# Fitting a minibinder to a DUF2384 domain-containing protein

The surface covered by this 68-residue minibinder was a largely helical face of a DUF2384 domain-containing protein, where nonpolar side chains lay among lysines, arginines and glutamates.

Target sequence: MVRKGQVVSARTAAAVSKAALRASEYLGLKQKEFAQIVGVSPTKVSHLWAADYQLNSSIKSERENSILFIRLFKSLDAVLSDKEAARVWLRGENTALGDSPFNLIQSIEGLVHVVNYLESQQRQMDQ

Starting binder: NSRRRRSSSSSSLLFALGGSGLAAYVEAYVVASRIFIDMYVKGEATREELRRNLRYLREFLREAIEEA

Structure prediction before any mutation:
């Protein structure tokens, strides 16, 4: 039986991580910043496009953090629709959040918080 | 857009979010596919790289659906 957060093969998890890395580049993040946010080593990030990429004991956290980051990207793109605006927003002080989104997403708790905030903003815009 | 919108800062609630639901996996598939296609269109990825990554994303989605 598979537990909640089901195990996924190494190559499928790697594909999700590759997409997340590309999204991070669009948002102006350095590879080391992306690595910290999703909880992987900088060496692993530099090898994501290599055929020999392999998952380690943190596969579940890597997969879930990458999915969360993709949600962040989608919501931010939906709210702002402009690359420069998104990059500025990410690093700027946000009164509603009490910190810059960049500082907050350095932890899983903060990443979830920012994603929830953006999805809430997106819902209001959809009304 | 059910319960996720609760403004919660509880550590145990955040810990309980360790697994994503099927909808989150489907969304990740769609967004990731768009990212790979955009890279190819912009000349930042080869046709072979695009085919391979899209195949892996289809496997990712299949695994998620079959285990849901």

Every structure and effect on binding here came from computation, not experiment. Each mutant was made from, and compared with, the working design, the best one up to that point. Target residues are labelled as such; all others are the binder's.

## Phenylalanine in place of Leu14, proline of Arg34, asparagine of Arg52

Arg34 grazed target Phe73 and Asp77, while Leu14 and Arg52 had no lasting partners. After these substitutions, predicted affinity was much lower. None of the new residues engaged the target, and the binder shifted. Proline, lacking a backbone amide hydrogen, may have disrupted the second helix.

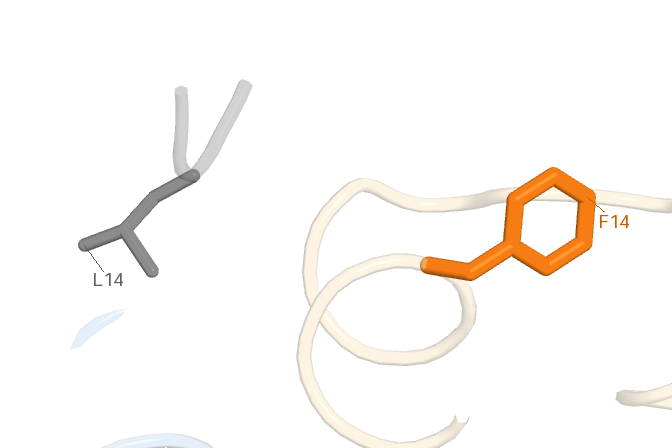
Phenylalanine (orange) in place of Leu14 (gray, overlaid), with no target residue (blue in other close-ups) near enough to show. The close-ups each come from a single predicted structure, whose polar contacts are dashed; only those that persist from model to model count as bonds in the text.

## Tryptophan in place of Arg5, isoleucine of Glu59, lysine of Glu63

Glu63 hydrogen-bonded to target Ser9 and Thr12, Glu59 brushed that threonine, and Arg5 was free. The prediction was a large impairment. Ile59 only skimmed the surface, and Trp5 and Lys63 found no partner. Lysine cannot accept hydrogen bonds as a carboxylate does, which probably contributed.

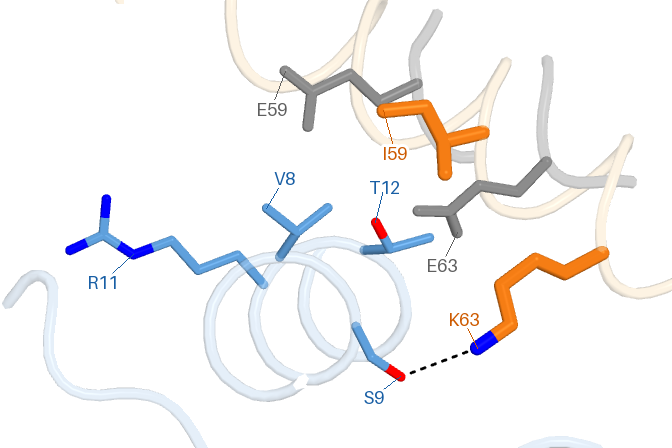
Lysine in place of Glu63 and isoleucine of Glu59, near target Ser9 and Thr12.

## Phenylalanine in place of Met39, Leu57 and Ala68

Met39 rested against target Arg22 and Trp49, and Leu57 against target Ala15; Ala68 was unengaged. With these substitutions, predicted binding was greatly reduced. No reliable bound arrangement emerged, perhaps because rigid rings could not fit where more pliable chains had.

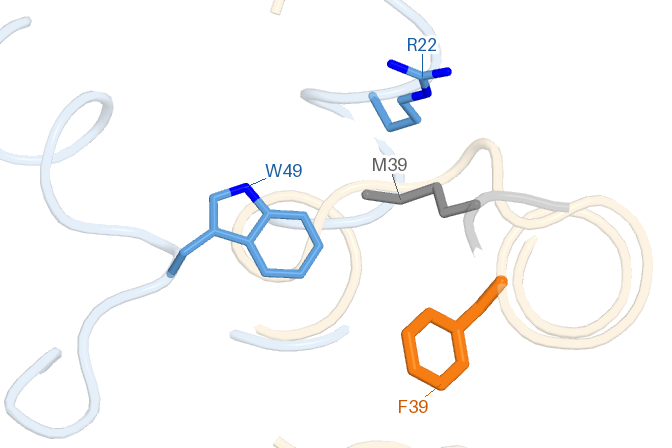
Phenylalanine in place of Met39, overlaid on the earlier complex beside target Arg22 and Trp49.

## Arginine in place of Ile35, phenylalanine of Tyr56, isoleucine of Glu63

Ile35 sat among target Ala19, Arg22 and Phe73, Tyr56 met target Arg11, and Glu63 held target Ser9 and Thr12. This mutant produced far looser modelled binding. Its placement was uncertain; burying a charge at 35 and removing hydrogen bonds at 63 were both plausible causes.

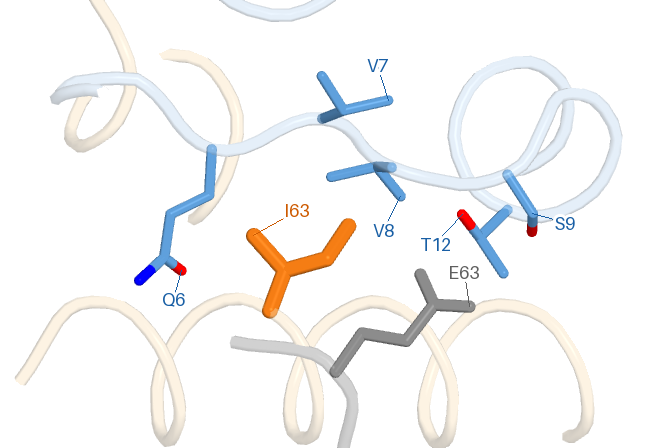
Isoleucine in place of Glu63, overlaid on the earlier complex near target Val8, Ser9 and Thr12.

## Tyrosine in place of Leu13, arginine of Lys42, aspartate of Asn53

Asn53 just reached target Lys18, while Leu13 and Lys42 lacked stable contacts. After these substitutions, predicted affinity was higher, and the mutant became the working design.

Tyr13 lay against target Ile108, Glu109 and Val112, hydrogen-bonding to the glutamate, and Asp53 formed a salt bridge with target Lys18. The binder shifted, bringing Leu14 onto target Glu64 and Ile67. Anchoring the first helix and pairing charges probably outweighed any repulsion between Arg42 and nearby target Arg22, though no substitution was tested alone.

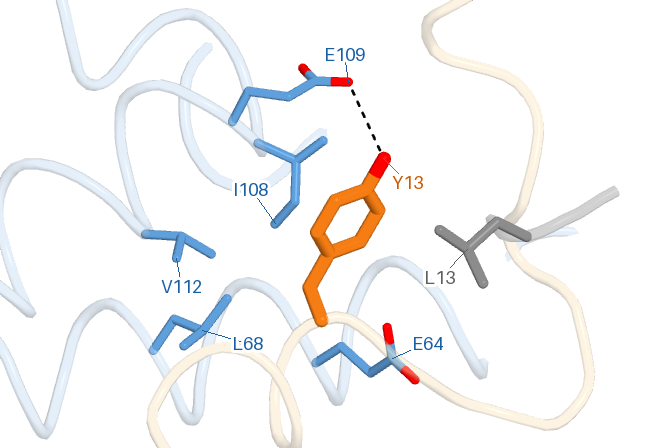
Tyrosine in place of Leu13 (overlaid), beside target Ile108, Glu109 and Val112.

## Phenylalanine in place of Tyr13, tyrosine of Leu17, leucine of Glu59

Tyr13 held the patch around target Glu109, Leu17 covered another around target Leu68 and Val112, and Glu59 paired with target Arg11. The prediction was roughly a wash, so the working design stayed. Phe13 disengaged, and Tyr17 and Leu59 made only glancing contact. New contacts from Arg52 and Asp53 to target Tyr53 may have compensated.

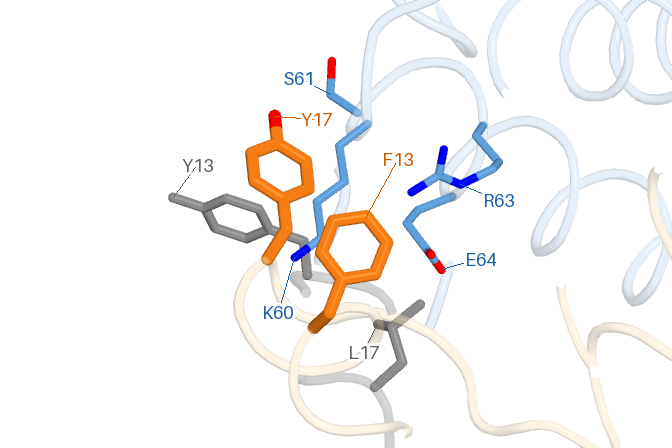
Tyrosine in place of Leu17 and phenylalanine of Tyr13, old side chains overlaid, near target Lys60 and Glu64.

## Glutamine in place of Ser9, glutamate of Ile35, tryptophan of Phe36

Ser9 brushed target Lys60, while Ile35 and Phe36 both covered target Ala19. With these substitutions, expected binding was sharply reduced. The binder could not be placed with confidence. A buried carboxylate or an oversized ring could each have spoiled the fit.

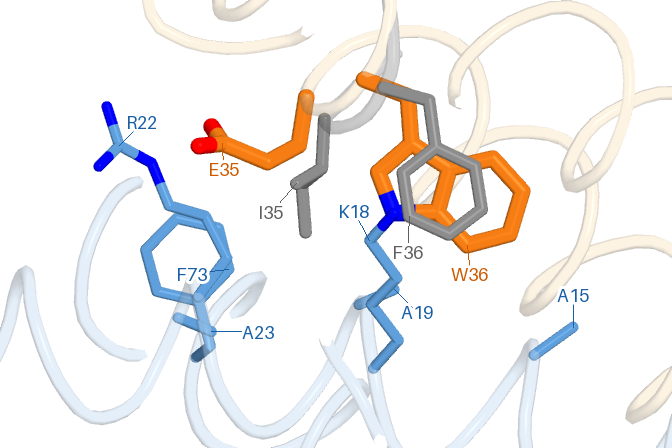
Glutamate in place of Ile35 and tryptophan of Phe36, overlaid on the earlier complex near target Lys18, Ala19 and Phe73.

## Asparagine in place of Glu44, tyrosine of Phe60, glutamine of Glu63

Glu44 paired with target Arg22, Phe60 nestled among target Thr12, Val16, Arg63 and Ile67, and Glu63 bonded to target Ser9 and Thr12. This mutant produced much looser predicted binding. Asn44 lost the salt bridge, Tyr60 left target Arg63 and Ile67, and Gln63 kept the threonine hydrogen bond but lost the one to the serine backbone. Removing the charges, or adding a hydroxyl in nonpolar surroundings, may have been costly.

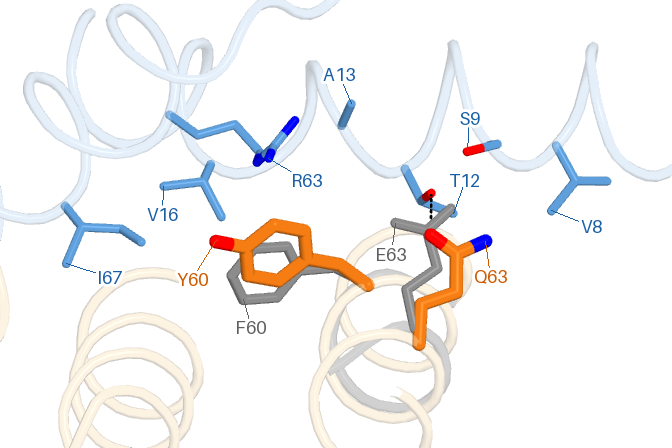
Tyrosine in place of Phe60 and glutamine of Glu63, near target Ser9, Thr12 and Val16.

## Alanine in place of Ser10, phenylalanine of Leu14, alanine of Tyr56

Ser10 grazed target Lys60, Leu14 covered target Glu64, Ile67 and Leu68, and Tyr56 leaned on target Arg11. After these substitutions, computed affinity was lower. Phe14 kept leucine's partners and Ala10 reached target Ile108, but Ala56 traded target Arg11 for target Tyr53. Losing the ring at 56 was a plausible cost.

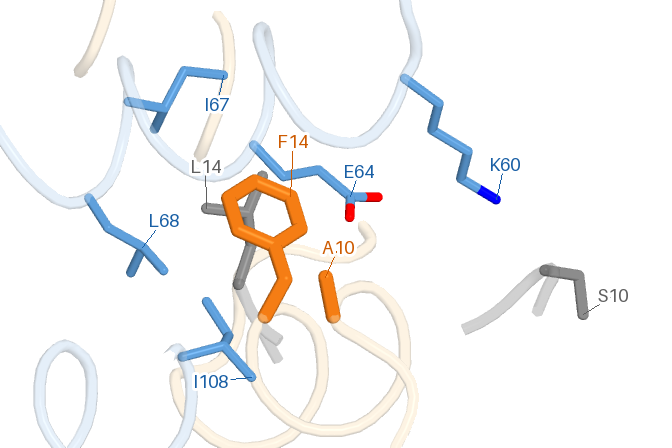
Phenylalanine in place of Leu14 and alanine of Ser10, near target Glu64, Ile67 and Ile108.

## Isoleucine in place of Val31, glutamate of Arg52, alanine of Glu67

Val31 touched target Ile70 and Lys74, Arg52 met target Ala51 near the like-charged target Lys18, and Glu67 skimmed target Arg63. The prediction was an improvement, and all three substitutions joined the working design.

The larger Ile31 also reached target Arg71, Glu52 settled against target Tyr53, and Ala67 and Tyr25 both met target Val7. Fuller packing and relief of charge repulsion were likely explanations, though their shares could not be separated.

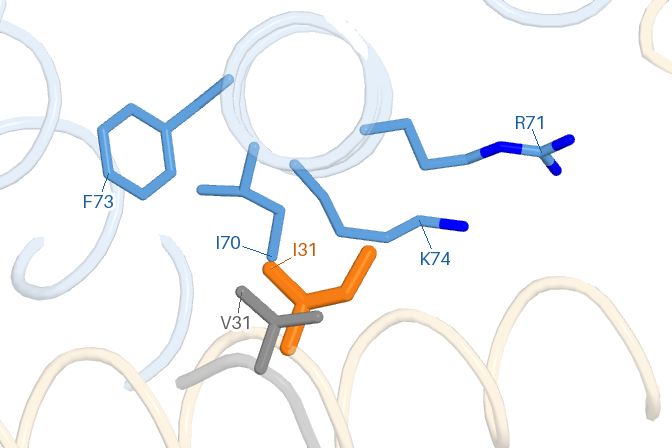
Isoleucine in place of Val31, beside target Ile70, Arg71 and Lys74.

## Methionine in place of Ala32, tyrosine of Asp53, phenylalanine of Tyr56

Ala32 lay just against target Ala19 and Ile70, Asp53 paired with target Lys18, and Tyr56 hydrogen-bonded to target Gln54. With these substitutions, modelled binding was greatly reduced. No dependable complex emerged. Crowding at 32, or losing the carboxylate and hydroxyl, might have been responsible.

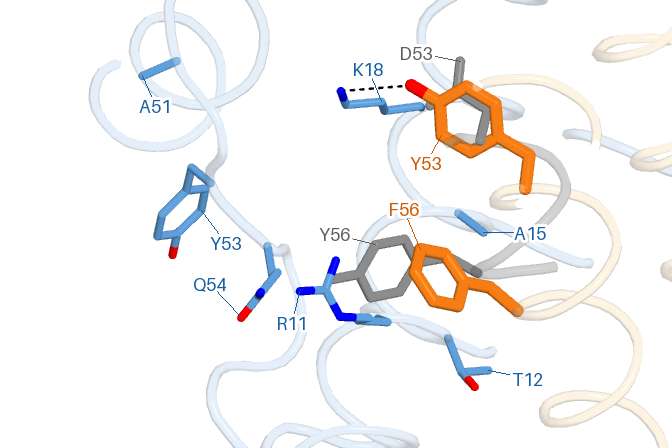
Phenylalanine in place of Tyr56 and tyrosine of Asp53, near target Lys18, Tyr53 and Gln54.

## Phenylalanine in place of Leu17, tryptophan of Ala24, valine of Tyr56

Leu17 covered target Leu68, Arg71, Val112 and Val115, Ala24 brushed target Ile67, and Tyr56 spanned target Arg11, Tyr53 and Gln54. This mutant produced looser predicted binding. It docked differently, with Phe17 disengaged, Val56 on target Ala14 and Ala15, and Trp24 among target Val16, Arg63 and Ile67. The bulky tryptophan may have forced the rearrangement.

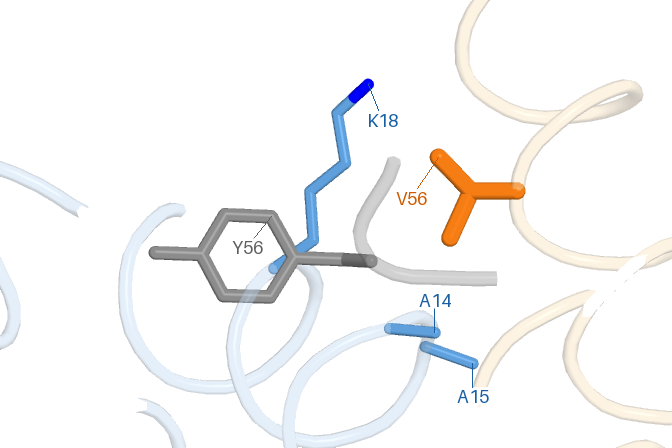
Valine in place of Tyr56 (overlaid), near target Ala14, Ala15 and Lys18.

## Lysine in place of Arg3, glutamine of Arg4, glutamate of Asp53

Arg3 was free, Arg4 grazed target Glu109, and Asp53 bonded to target Lys18 and Tyr53. After these substitutions, predicted affinity was much lower. Lys3 and Gln4 were unengaged, while Glu53 formed salt bridges with target Lys18 and Arg22. However, residues 52, 53 and 56 all lost target Tyr53, suggesting that the longer acid displaced the third helix.

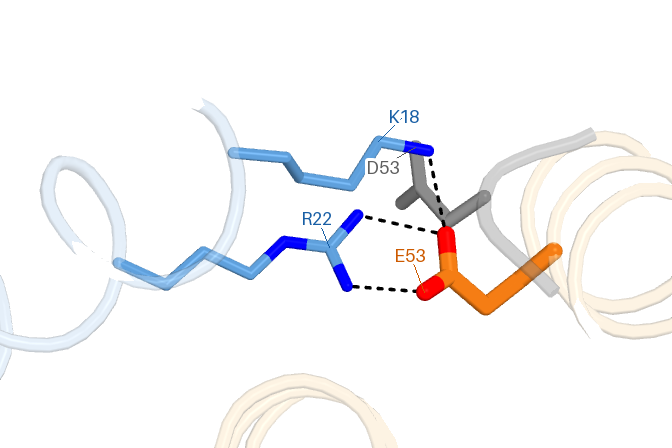
Glutamate in place of Asp53 (overlaid), beside target Lys18 and Arg22.

## Aspartate in place of Arg4, isoleucine of Ser12, valine of Ala28

Arg4 skimmed target Glu109, Ser12 hydrogen-bonded to target Glu64, and Ala28 abutted target Ile67. The prediction was a severe impairment. Asp4 had no partner and Val28 kept alanine's, but the hydrogen bonds from residues 11 to 13 disappeared. Losing serine's hydroxyl, or wedging in valine, may have unseated this stretch.

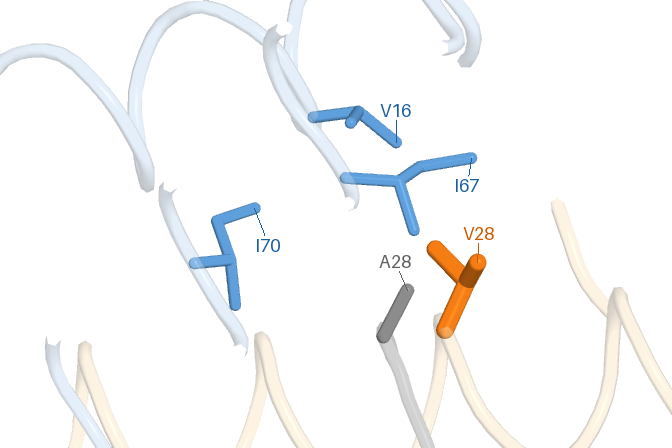
Valine in place of Ala28, near target Val16, Ile67 and Ile70.

## Lysine in place of Leu14, phenylalanine of Tyr56, valine of Glu59

Leu14 lay on target Glu64, Ile67 and Leu68, Tyr56 bonded to target Gln54, and Glu59 brushed target Thr12. With these substitutions, expected binding was reduced. Phe56 and Val59 met target Thr12, but Lys14 disengaged and nearby hydrogen bonds vanished. Lysine probably suited leucine's largely nonpolar site poorly, and Phe56 lacked tyrosine's bonding hydroxyl.

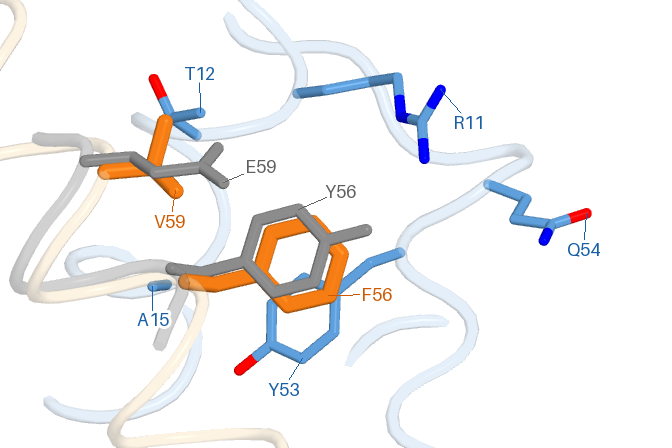
Phenylalanine in place of Tyr56 and valine of Glu59, near target Thr12, Tyr53 and Gln54.

## Tryptophan in place of Ala16, tyrosine of Glu27, tryptophan of Phe60

Ala16 grazed target Val112 and Asn116, Glu27 paired with target Lys74, and Phe60 fitted among target Val8, Thr12, Ala13 and Val16. This mutant produced far looser computed binding. It had no convincing placement, so overcrowding and the lost salt bridge remained conjectures.

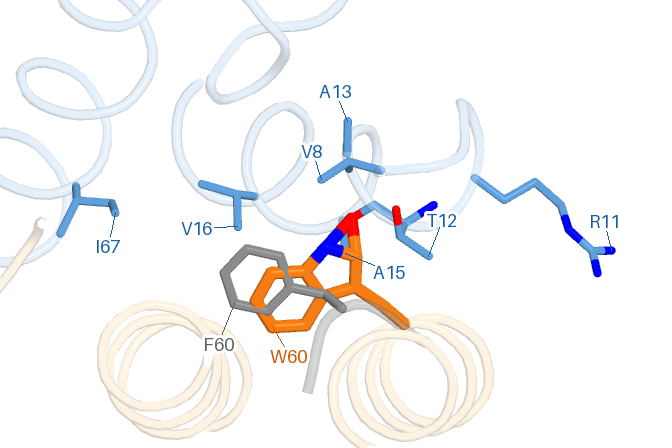
Tryptophan in place of Phe60, near target Val8, Thr12, Ala13 and Val16.

## What this target wants from a binder

The best design carried Tyr13, Ile31, Arg42, Glu52, Asp53 and Ala67. It was predicted to bind far better than the start, through a confidently modelled interface.

Final binder: NSRRRRSSSSSSYLFALGGSGLAAYVEAYVIASRIFIDMYVRGEATREELREDLRYLREFLREAIEAA

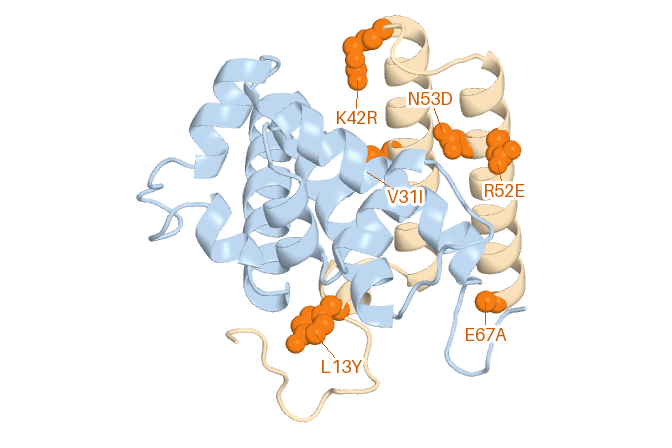
The final complex, with the target pale blue, the binder pale orange and substituted side chains as orange spheres.

The predictions favored contacts from all three helices, although grouped substitutions left each position's role an inference. On the first, they favored tyrosine at 13 and leucines at 14 and 17, with Ser12 bonding to target Glu64. On the second, they favored small residues at 24, 28 and 32, isoleucines at 31 and 35, and nonpolar Phe36 and Met39. On the third, they favored tyrosine at 56, leucine at 57, phenylalanine at 60 and alanine at 67.

Around this core, they favored acids: Glu27 facing target Lys74, Glu52 against target Tyr53, the short Asp53 facing target Lys18, and Glu63 bonding to target Ser9 and Thr12. They disfavored mutants that put charge at 14 or 35, proline in the second helix or extra bulk in snug sites, and those that removed the carboxylate at 63.